# Side-chain changes in a minibinder against a Rhodobacterales CMD domain protein

Target, the CMD domain protein: MSFSNDAINAALGIADGSALDRLRALRPEFVAGAEACRAAVLTPDEDLGLSPELRAALGRRVANGGGNARLVEGYPLPTDPELALLAAGDMPDDPALAALARHSDMIANSAAKAGPQDLATLQDAGFTVPQIIALSELLAYTCYQIRVAHGLNLLKEPRP

Starting minibinder: LSSDGNYHVLHAVSYRFPNDPEGLAYAREFVEEGEKWNEKRGRKAQVVIVPDDDDDDVVYLNFEPAVPVDDN

Folding the sequences together gives this model.
């Protein structure tokens, strides 16, 4: 029995052809779309100065806060020490990385209060508008992943 | 989740803005840059301003990552 290349199936241990896999396959456009979105936000052709390692560290940070250890495993551990702190949910010493940490925590945990001052704070920390767009898309994907994984986990039945 | 013809929107990150000239001008910087980025890269990142249904003094700047799908 093997798992598909789908990140959510892998995180939840949903085997190819299983009941949950078949339920997800009722809406294949959303399954395929989520995988395409993952590639676009984590490993884009042009990273805009937000490296793939940084993007993975932020995704890992958000997944870690959501409490799903297998989703966390879907994001590579960083080799850079500051990025490792970021990924672990700790606060890095670098002010720009610290600003990203605070912003990602705010979006993941307190999104209803996000406003223009938060965007201005990122610009004050040195992030450009294109970088903020890329960050926001990454955070949107990661929050989606957590929501879908949580919902599917509530539906998950013991494997035969 | 929703789709816009060629794209599926998975989730939105939203920023709550005052609906006044200064707020709209700032929010539009992101919309305009999102359109340039999409044009350059050949994909849609849905950066849009939407009104609050209940509060005339509020708009939202939404970042709606979308990925291409087959036509129709």
């Amino acid at each position: 029995m093997s798992f598909s290349n789908d990140a959510i199936n892998a995180a939840l241990g949903i085997a190819d052809g299983s009941a949950l896999d078949r339920l997800r396959a009722l809406r294949p456009e959303f399954v395929a779309g989520a995988e395409a979105c993952r590639a676009a936000v984590l490993t884009p052709d042009e990273d805009l100065g937000l490296s793939p390692e940084l993007r993975a560290a932020l995704g890992r940070r958000v997944a870690n806060g959501g409490g799903n250890a297998r989703l966390v495993e879907g994001y590579p551990l960083p080799t850079d020490p500051e990025l490792a702190l970021l990924a672990a949910g700790d606060m890095p010493d670098d002010p720009a990385l610290a600003a990203l940490a605070r912003h990602s925590d705010m979006i993941a945990n307190s999104a209803a209060k996000a406003g223009p001052q938060d965007l201005a704070t990122l610009q004050d920390a040195g992030f450009t508008v294109p970088q903020i767009i890329a960050l926001s898309e990454l955070l949107a994907y990661t929050c989606y992943q957590i929501r879908v994984a949580h919902g599917l986990n509530l539906l998950k039945e013991p494997r035969p | 989740l929703s789709s816009d013809g060629n794209y599926h929107v998975l989730h939105a990150v939203s920023y709550r803005f005052p609906n006044d000239p200064e707020g709209l001008a700032y929010a539009r910087e992101f919309v305009e840059e999102g359109e340039k980025w999409n044009e350059k890269r050949g994909r849609k990142a849905q950066v849009v301003i939407v009104p609050d249904d209940d509060d005339d003094d509020v708009v939202y700047l939404n970042f709606e990552p979308a990925v291409p799908v087959d036509d129709n």

All structures and binding effects here are computed predictions, not experimental measurements.

## 1. Leu1Met, Ala45Phe

With Leu1Met and Ala45Phe, predicted binding is stronger, and this variant becomes the reference. Ala45, on strand 3, only grazes target Glu137, whereas phenylalanine packs against target Cys37, Val41 and Glu137. Covering that partly nonpolar surface probably outweighs the contact with target Phe30 that position 1 gives up.

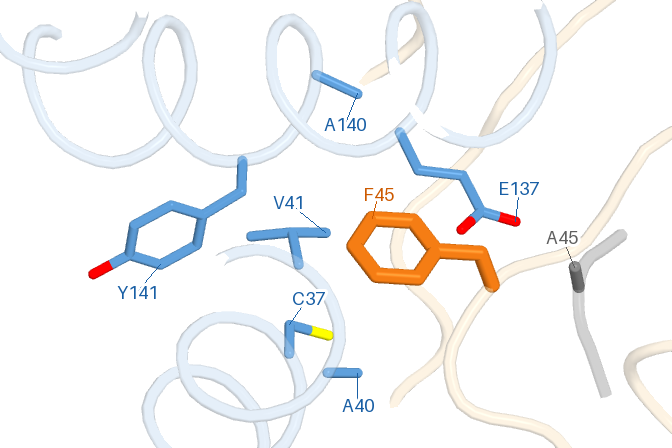
Ala45Phe near target Cys37, Val41 and Glu137, with the old side chain gray, the new one orange and target residues blue. The close-ups each come from a single predicted structure, whose polar contacts are dashed; a bond that most other predictions lack is treated as absent in the text.

## 2. Leu10Gly, Tyr26Met, Phe63Tyr

Combining Leu10Gly, Tyr26Met and Phe63Tyr is computed to be unfavorable. Glycine removes a loop's contacts with target Phe30 and Tyr144. On helix 1, methionine still meets target Pro116 and Leu119 but lacks the tyrosine hydroxyl that hydrogen-bonds to Gln123 and the Ala120 backbone. Tyr63 keeps its predecessor's contacts.

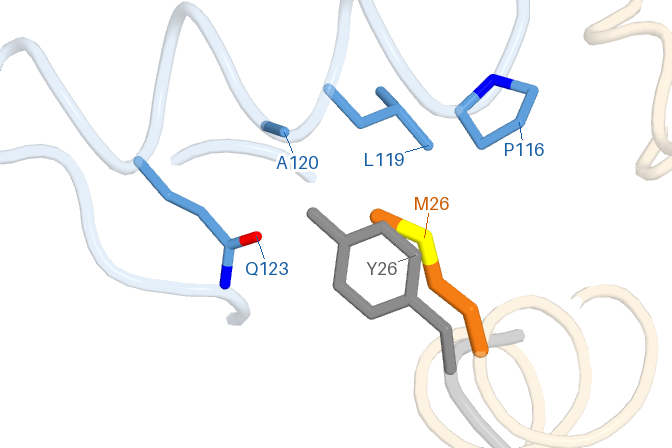
Tyr26Met beside target Pro116, Leu119, Ala120 and Gln123.

## 3. Glu29Ala, Lys40Ala, Leu61Thr, Val67Leu

Glu29Ala, Lys40Ala, Leu61Thr and Val67Leu leave predicted binding much weaker. Lys40's salt bridge to target Glu46 disappears, and position 67 on strand 4 trades target Glu29 for Tyr144. Binder Tyr15, though unchanged, loses target Ile107 and Gly115, suggesting a wider disturbance.

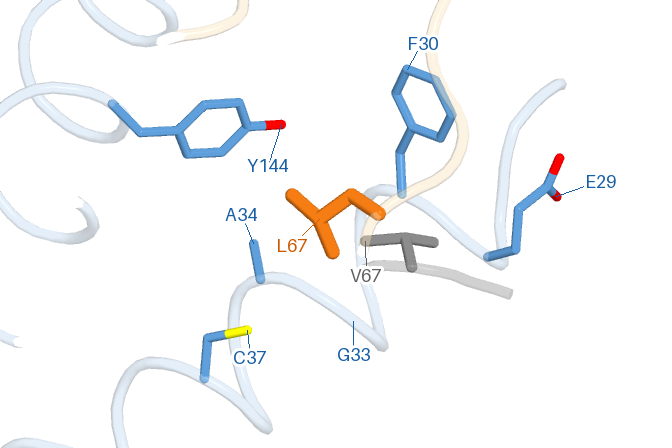
Val67Leu near target Glu29, Gly33 and Tyr144.

## 4. Leu10Tyr, Arg16Tyr, Phe45Ala, Phe63Gln

Together, Leu10Tyr, Arg16Tyr, Phe45Ala and Phe63Gln are computed to be strongly unfavorable. Positions 45 and 63 both lose their rings and their hold on the target. Tyr10 gains a hydrogen bond to the backbone of target Phe30 but leaves Tyr144. Position 16 keeps its bond to target Ala114, which uses only backbone atoms.

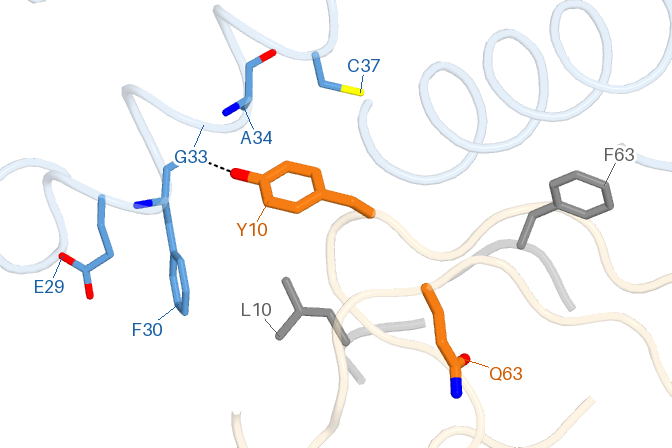
Leu10Tyr and Phe63Gln, with the old binder laid onto the new pose and target Phe30, Ala34 and Cys37 drawn.

## 5. Leu10Phe, Phe63Asn, Pro65Val

Predicted binding is essentially unchanged by Leu10Phe, Phe63Asn and Pro65Val, so the reference stays. Phe10 adds target Gly33, Ala34 and Cys37, and Val65 adds Cys37 and Tyr141. These nonpolar gains may offset the loss of target Ile133 at position 63.

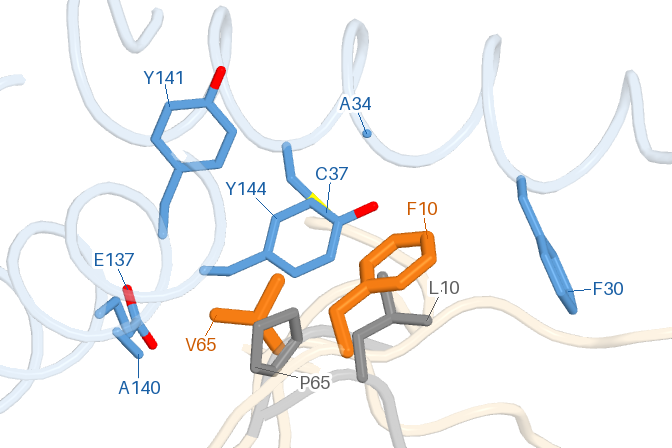
Leu10Phe and Pro65Val among target Phe30, Cys37, Ala140 and Tyr144.

## 6. Leu10Gln, Phe30Gly

Pairing Leu10Gln with Phe30Gly makes predicted binding far weaker. The binder's Phe30, on helix 1, rests on a hydrophobic patch of target Leu119, Val129 and Ile132. Glycine vacates it and may also loosen the helix. Polar Gln10 meanwhile leaves the rings of target Phe30 and Tyr144.

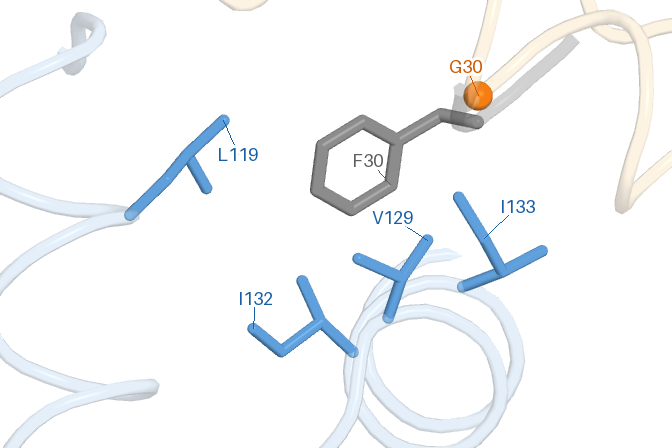
Phe30Gly facing target Leu119, Val129, Ile132 and Ile133.

## 7. Leu10Glu, Phe30Ile, Pro65Thr, Ala66Ser

The set Leu10Glu, Phe30Ile, Pro65Thr and Ala66Ser is computed to be very unfavorable. Charged Glu10 abandons leucine's aromatic partners, Ile30 packs only against target Ile133, and Thr65 merely brushes target Ala140. Nonpolar contact thins in several places, so no single substitution can be blamed.

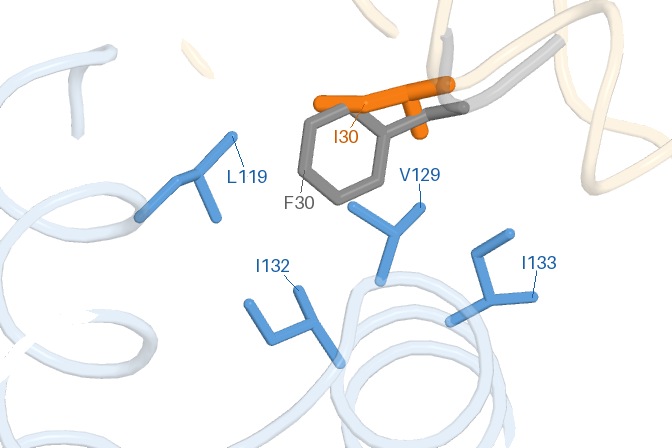
Phe30Ile beside target Leu119, Val129, Ile132 and Ile133.

## 8. Leu10Met, Tyr15Trp, Phe45Met

For Leu10Met, Tyr15Trp and Phe45Met, predicted binding is weaker. On strand 2, tryptophan reaches additional target residues, Met106 and Asp118, but forfeits tyrosine's hydrogen bonds to His103 and Ser136. Met45 lets go of target Cys37 and Val41, and Met10 of target Phe30. The larger ring apparently cannot compensate.

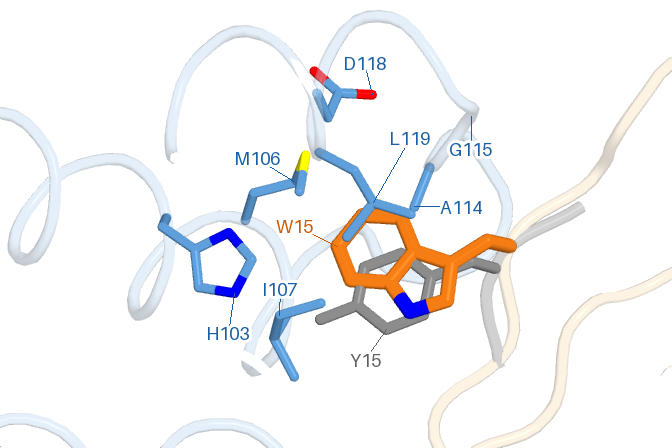
Tyr15Trp among target His103, Met106, Ile107 and Asp118.

## 9. Phe30Leu, Phe63Leu, Val67Gly

Introducing Phe30Leu, Phe63Leu and Val67Gly gives much weaker predicted binding. Leu30 retains only target Val129, Leu63 exchanges target Ile133 for Glu137, and Gly67 leaves target Glu29 and Gly33. Every side chain shrinks, and the combined loss of packing is a plausible cause.

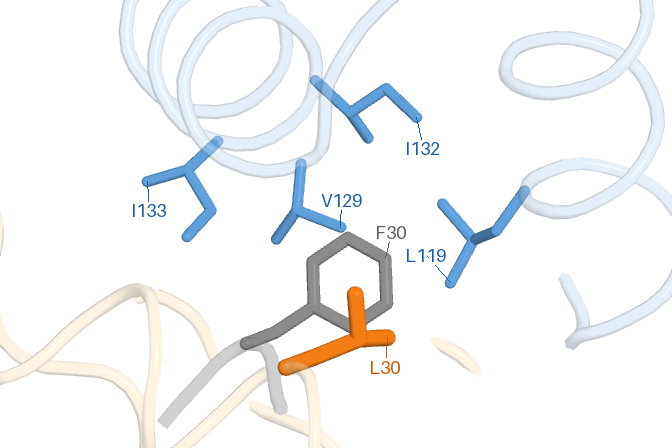
Phe30Leu near target Leu119, Val129 and Ile132.

## 10. Phe17His, Phe30Glu

Phe17His with Phe30Glu is computed to be highly unfavorable. No reliable bound arrangement emerges, so the new contacts are unknown. Both original rings lie against target Leu119, with Phe17 also meeting Pro116. Polar or charged groups would be expected to suit this greasy surface poorly.

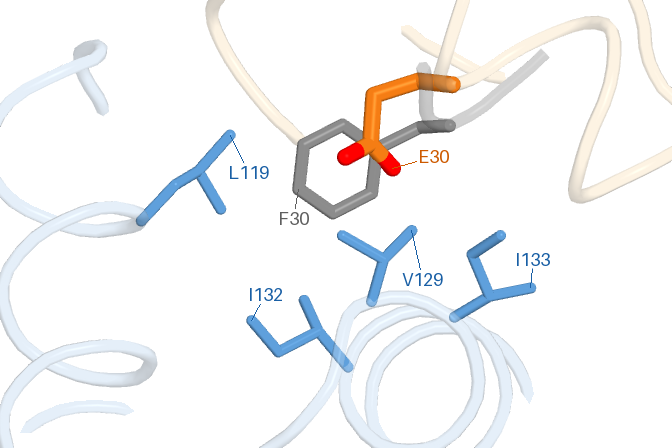
Phe30Glu with target Leu119, Val129 and Ile132.

## 11. His8Tyr, Trp37Leu, Lys44Asn, Asp70Ala

After His8Tyr, Trp37Leu, Lys44Asn and Asp70Ala, predicted binding is stronger, and all four enter the reference. Leu37 on helix 1 keeps target Leu48 and adds Pro130 and Ile133, perhaps fitting this nonpolar surface better than bulky tryptophan. Tyr8 stays on target Phe30, loop residue Asn44 meets target Ala36 and Cys37, and Ala70 makes no lasting contact. Their individual contributions are unresolved.

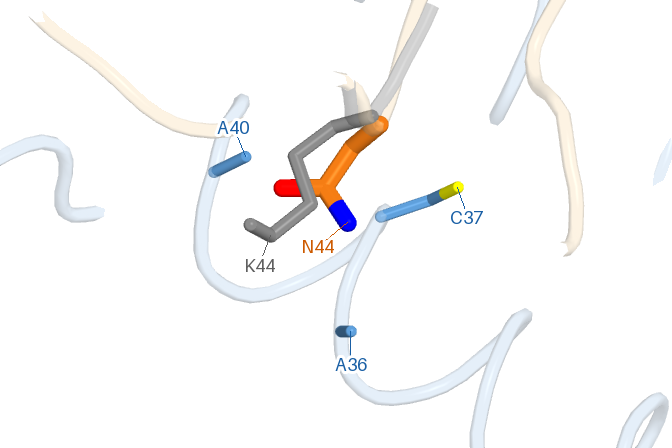
Lys44Asn beside target Ala36, Cys37 and Ala40.

## 12. Phe30Ile, Pro68His

Phe30Ile and Pro68His leave predicted binding about level, and neither is kept. Ile30 gives up target Leu119 and Ile132 but holds Val129 and gains Ile133, while His68 only skims target Glu29. Isoleucine is tolerated here, so variant 7's decline may owe more to its other substitutions or its different background.

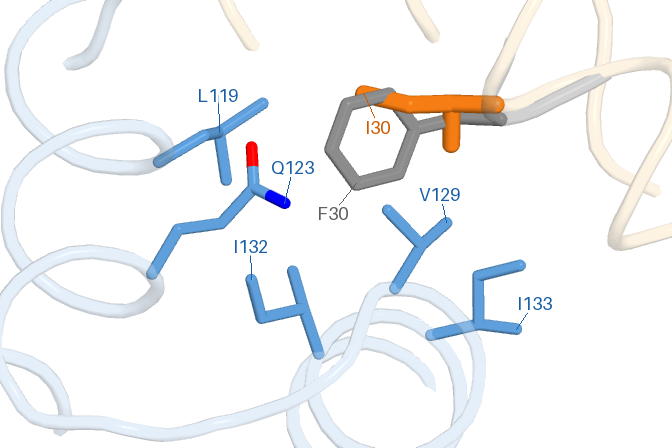
Phe30Ile near target Val129, Ile132 and Ile133.

## 13. His11Asn, Glu29Asp

His11Asn plus Glu29Asp is computed to be roughly neutral, leaving the reference in place. In the loop, Asn11 preserves histidine's hydrogen bond to target Arg147 and its contact with Tyr144, and bonds to the Ala140 backbone. A ring seems unnecessary there. Binder position 29 remains peripheral.

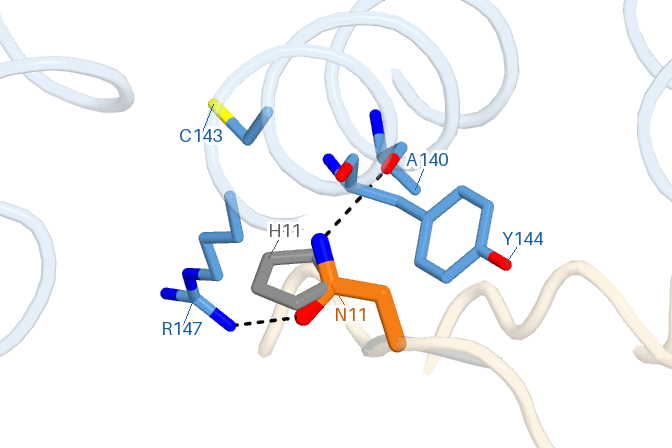
His11Asn beside target Ala140, Tyr144 and Arg147.

## 14. Arg16Lys, Leu37Phe, Phe63Tyr

With Arg16Lys, Leu37Phe and Phe63Tyr, predicted binding is weaker. The contacts offer little explanation: positions 16 and 63 keep their partners, and Phe37 even adds target Ala134. The only evident loss is between binder Val13 and target Leu139.

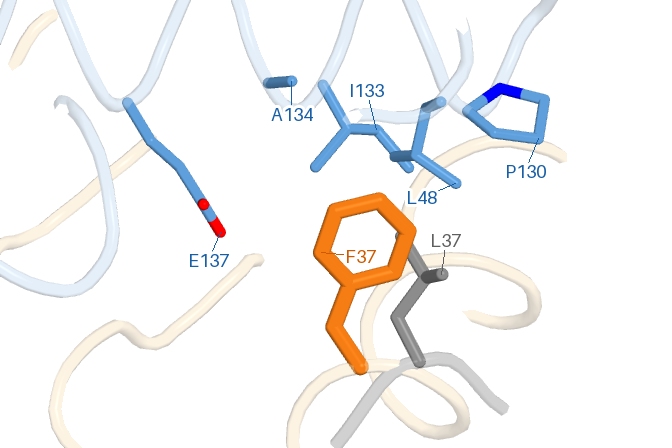
Leu37Phe near target Leu48, Pro130, Ile133 and Ala134.

## 15. His11Glu, Phe63Val, Ala66Val

The combination of His11Glu, Phe63Val and Ala66Val is computed to be favorable and becomes the reference. Glu11 forms a salt bridge with target Arg147, a plausible source of the gain, and the backbone of binder Leu10 now bonds to that arginine too. Val63 meets target Ser136 and Glu137 but leaves Ile133, which binder Phe30 and Val47 pick up. Position 66 stays marginal.

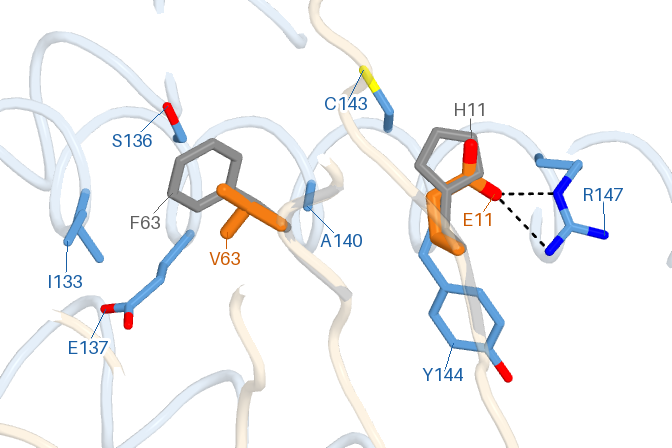
His11Glu and Phe63Val with target Ile133, Ser136, Glu137, Tyr144 and Arg147.

## 16. Glu11Leu, Phe45Pro

Glu11Leu and Phe45Pro make predicted binding weaker. Leucine packs against target Cys37 and Tyr144 but cannot pair with Arg147. Proline loses the phenylalanine's contacts and, lacking a backbone NH, may also disrupt strand 3.

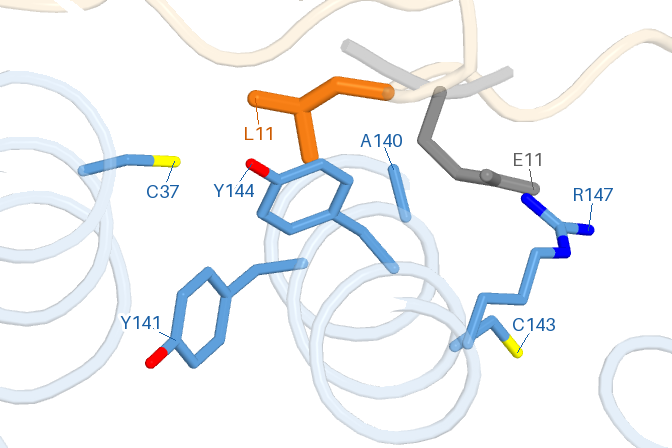
Glu11Leu near target Cys37, Tyr144 and Arg147.

## 17. Tyr8Arg, Gly34Leu, Phe45Asn, Val67Ala

Making Tyr8Arg, Gly34Leu, Phe45Asn and Val67Ala is computed to be strongly unfavorable. Arg8 still touches target Phe30 and Leu34 reaches target Ile133, but Asn45 and Ala67 both disengage. That uncovers the target helix around Gly33, Cys37 and Val41, probably the main cost.

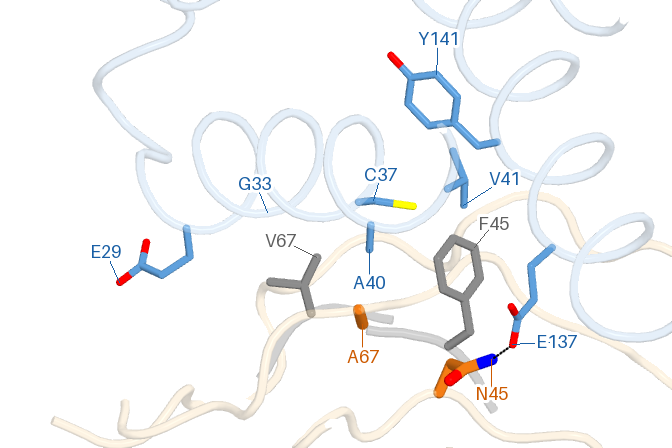
Phe45Asn and Val67Ala with target Glu29, Gly33, Cys37 and Val41.

## 18. Tyr15Leu, Phe17Glu, Tyr26Gln

With Tyr15Leu, Phe17Glu and Tyr26Gln, predicted binding is far weaker. Positions 15 and 17 lose their grip, although Gln26 retains target Leu119 and a hydrogen bond to Gln123. The binder moves, and distant contacts at its Tyr8 and Leu10 vanish, suggesting that the replaced rings jointly anchor it.

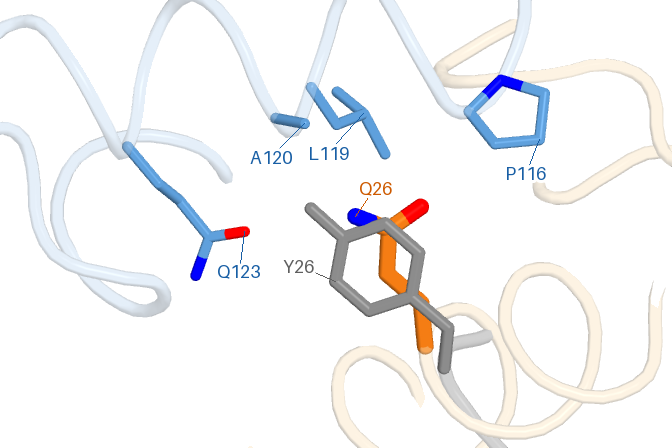
Tyr26Gln beside target Pro116, Leu119, Ala120 and Gln123.

## What the predictions favor

The best design is variant 15, which accumulates the substitutions of variants 1, 11 and 15. Its interface is modelled with confidence, and its predicted binding is far stronger than that of the starting design.

Final sequence: MSSDGNYYVLEAVSYRFPNDPEGLAYAREFVEEGEKLNEKRGRNFQVVIVPDDDDDDVVYLNVEPVVPVADN

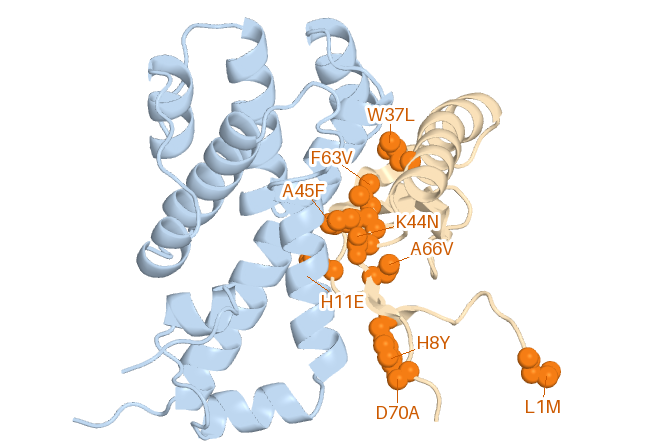
The final complex, with the target pale blue, the binder pale orange and side chains that differ from the start as orange spheres.

Because substitutions come in groups, the preferences at each position are inferences. The predictions favor an aromatic cluster of binder Tyr15, Phe17 and Tyr26 around target Leu119, with the tyrosine hydroxyls bonding to target His103, Ser136, Ala120 and Gln123. Nearby, binder Val13 covers target Ile107, Leu139 and Ala140, and position 16 supplies a backbone bond to target Ala114. Binder position 30 needs hydrophobic bulk near target Val129, from phenylalanine or, in one background, isoleucine.

Elsewhere, they favor Phe45 over target Cys37 and Val41, Leu37 against target Leu48 and Ile133, and Val67 at target Gly33. Binder position 10 suits leucine or phenylalanine against target Phe30 and Tyr144. Position 11 suits a polar partner for target Arg147, with glutamate in the best design. Position 63 needs no ring, though both variants with tyrosine there fare worse.

The changes to avoid are glycine or charge at positions 10 and 30, smaller side chains at 45 and 67, and trading the tyrosines' hydrogen bonds for packing alone.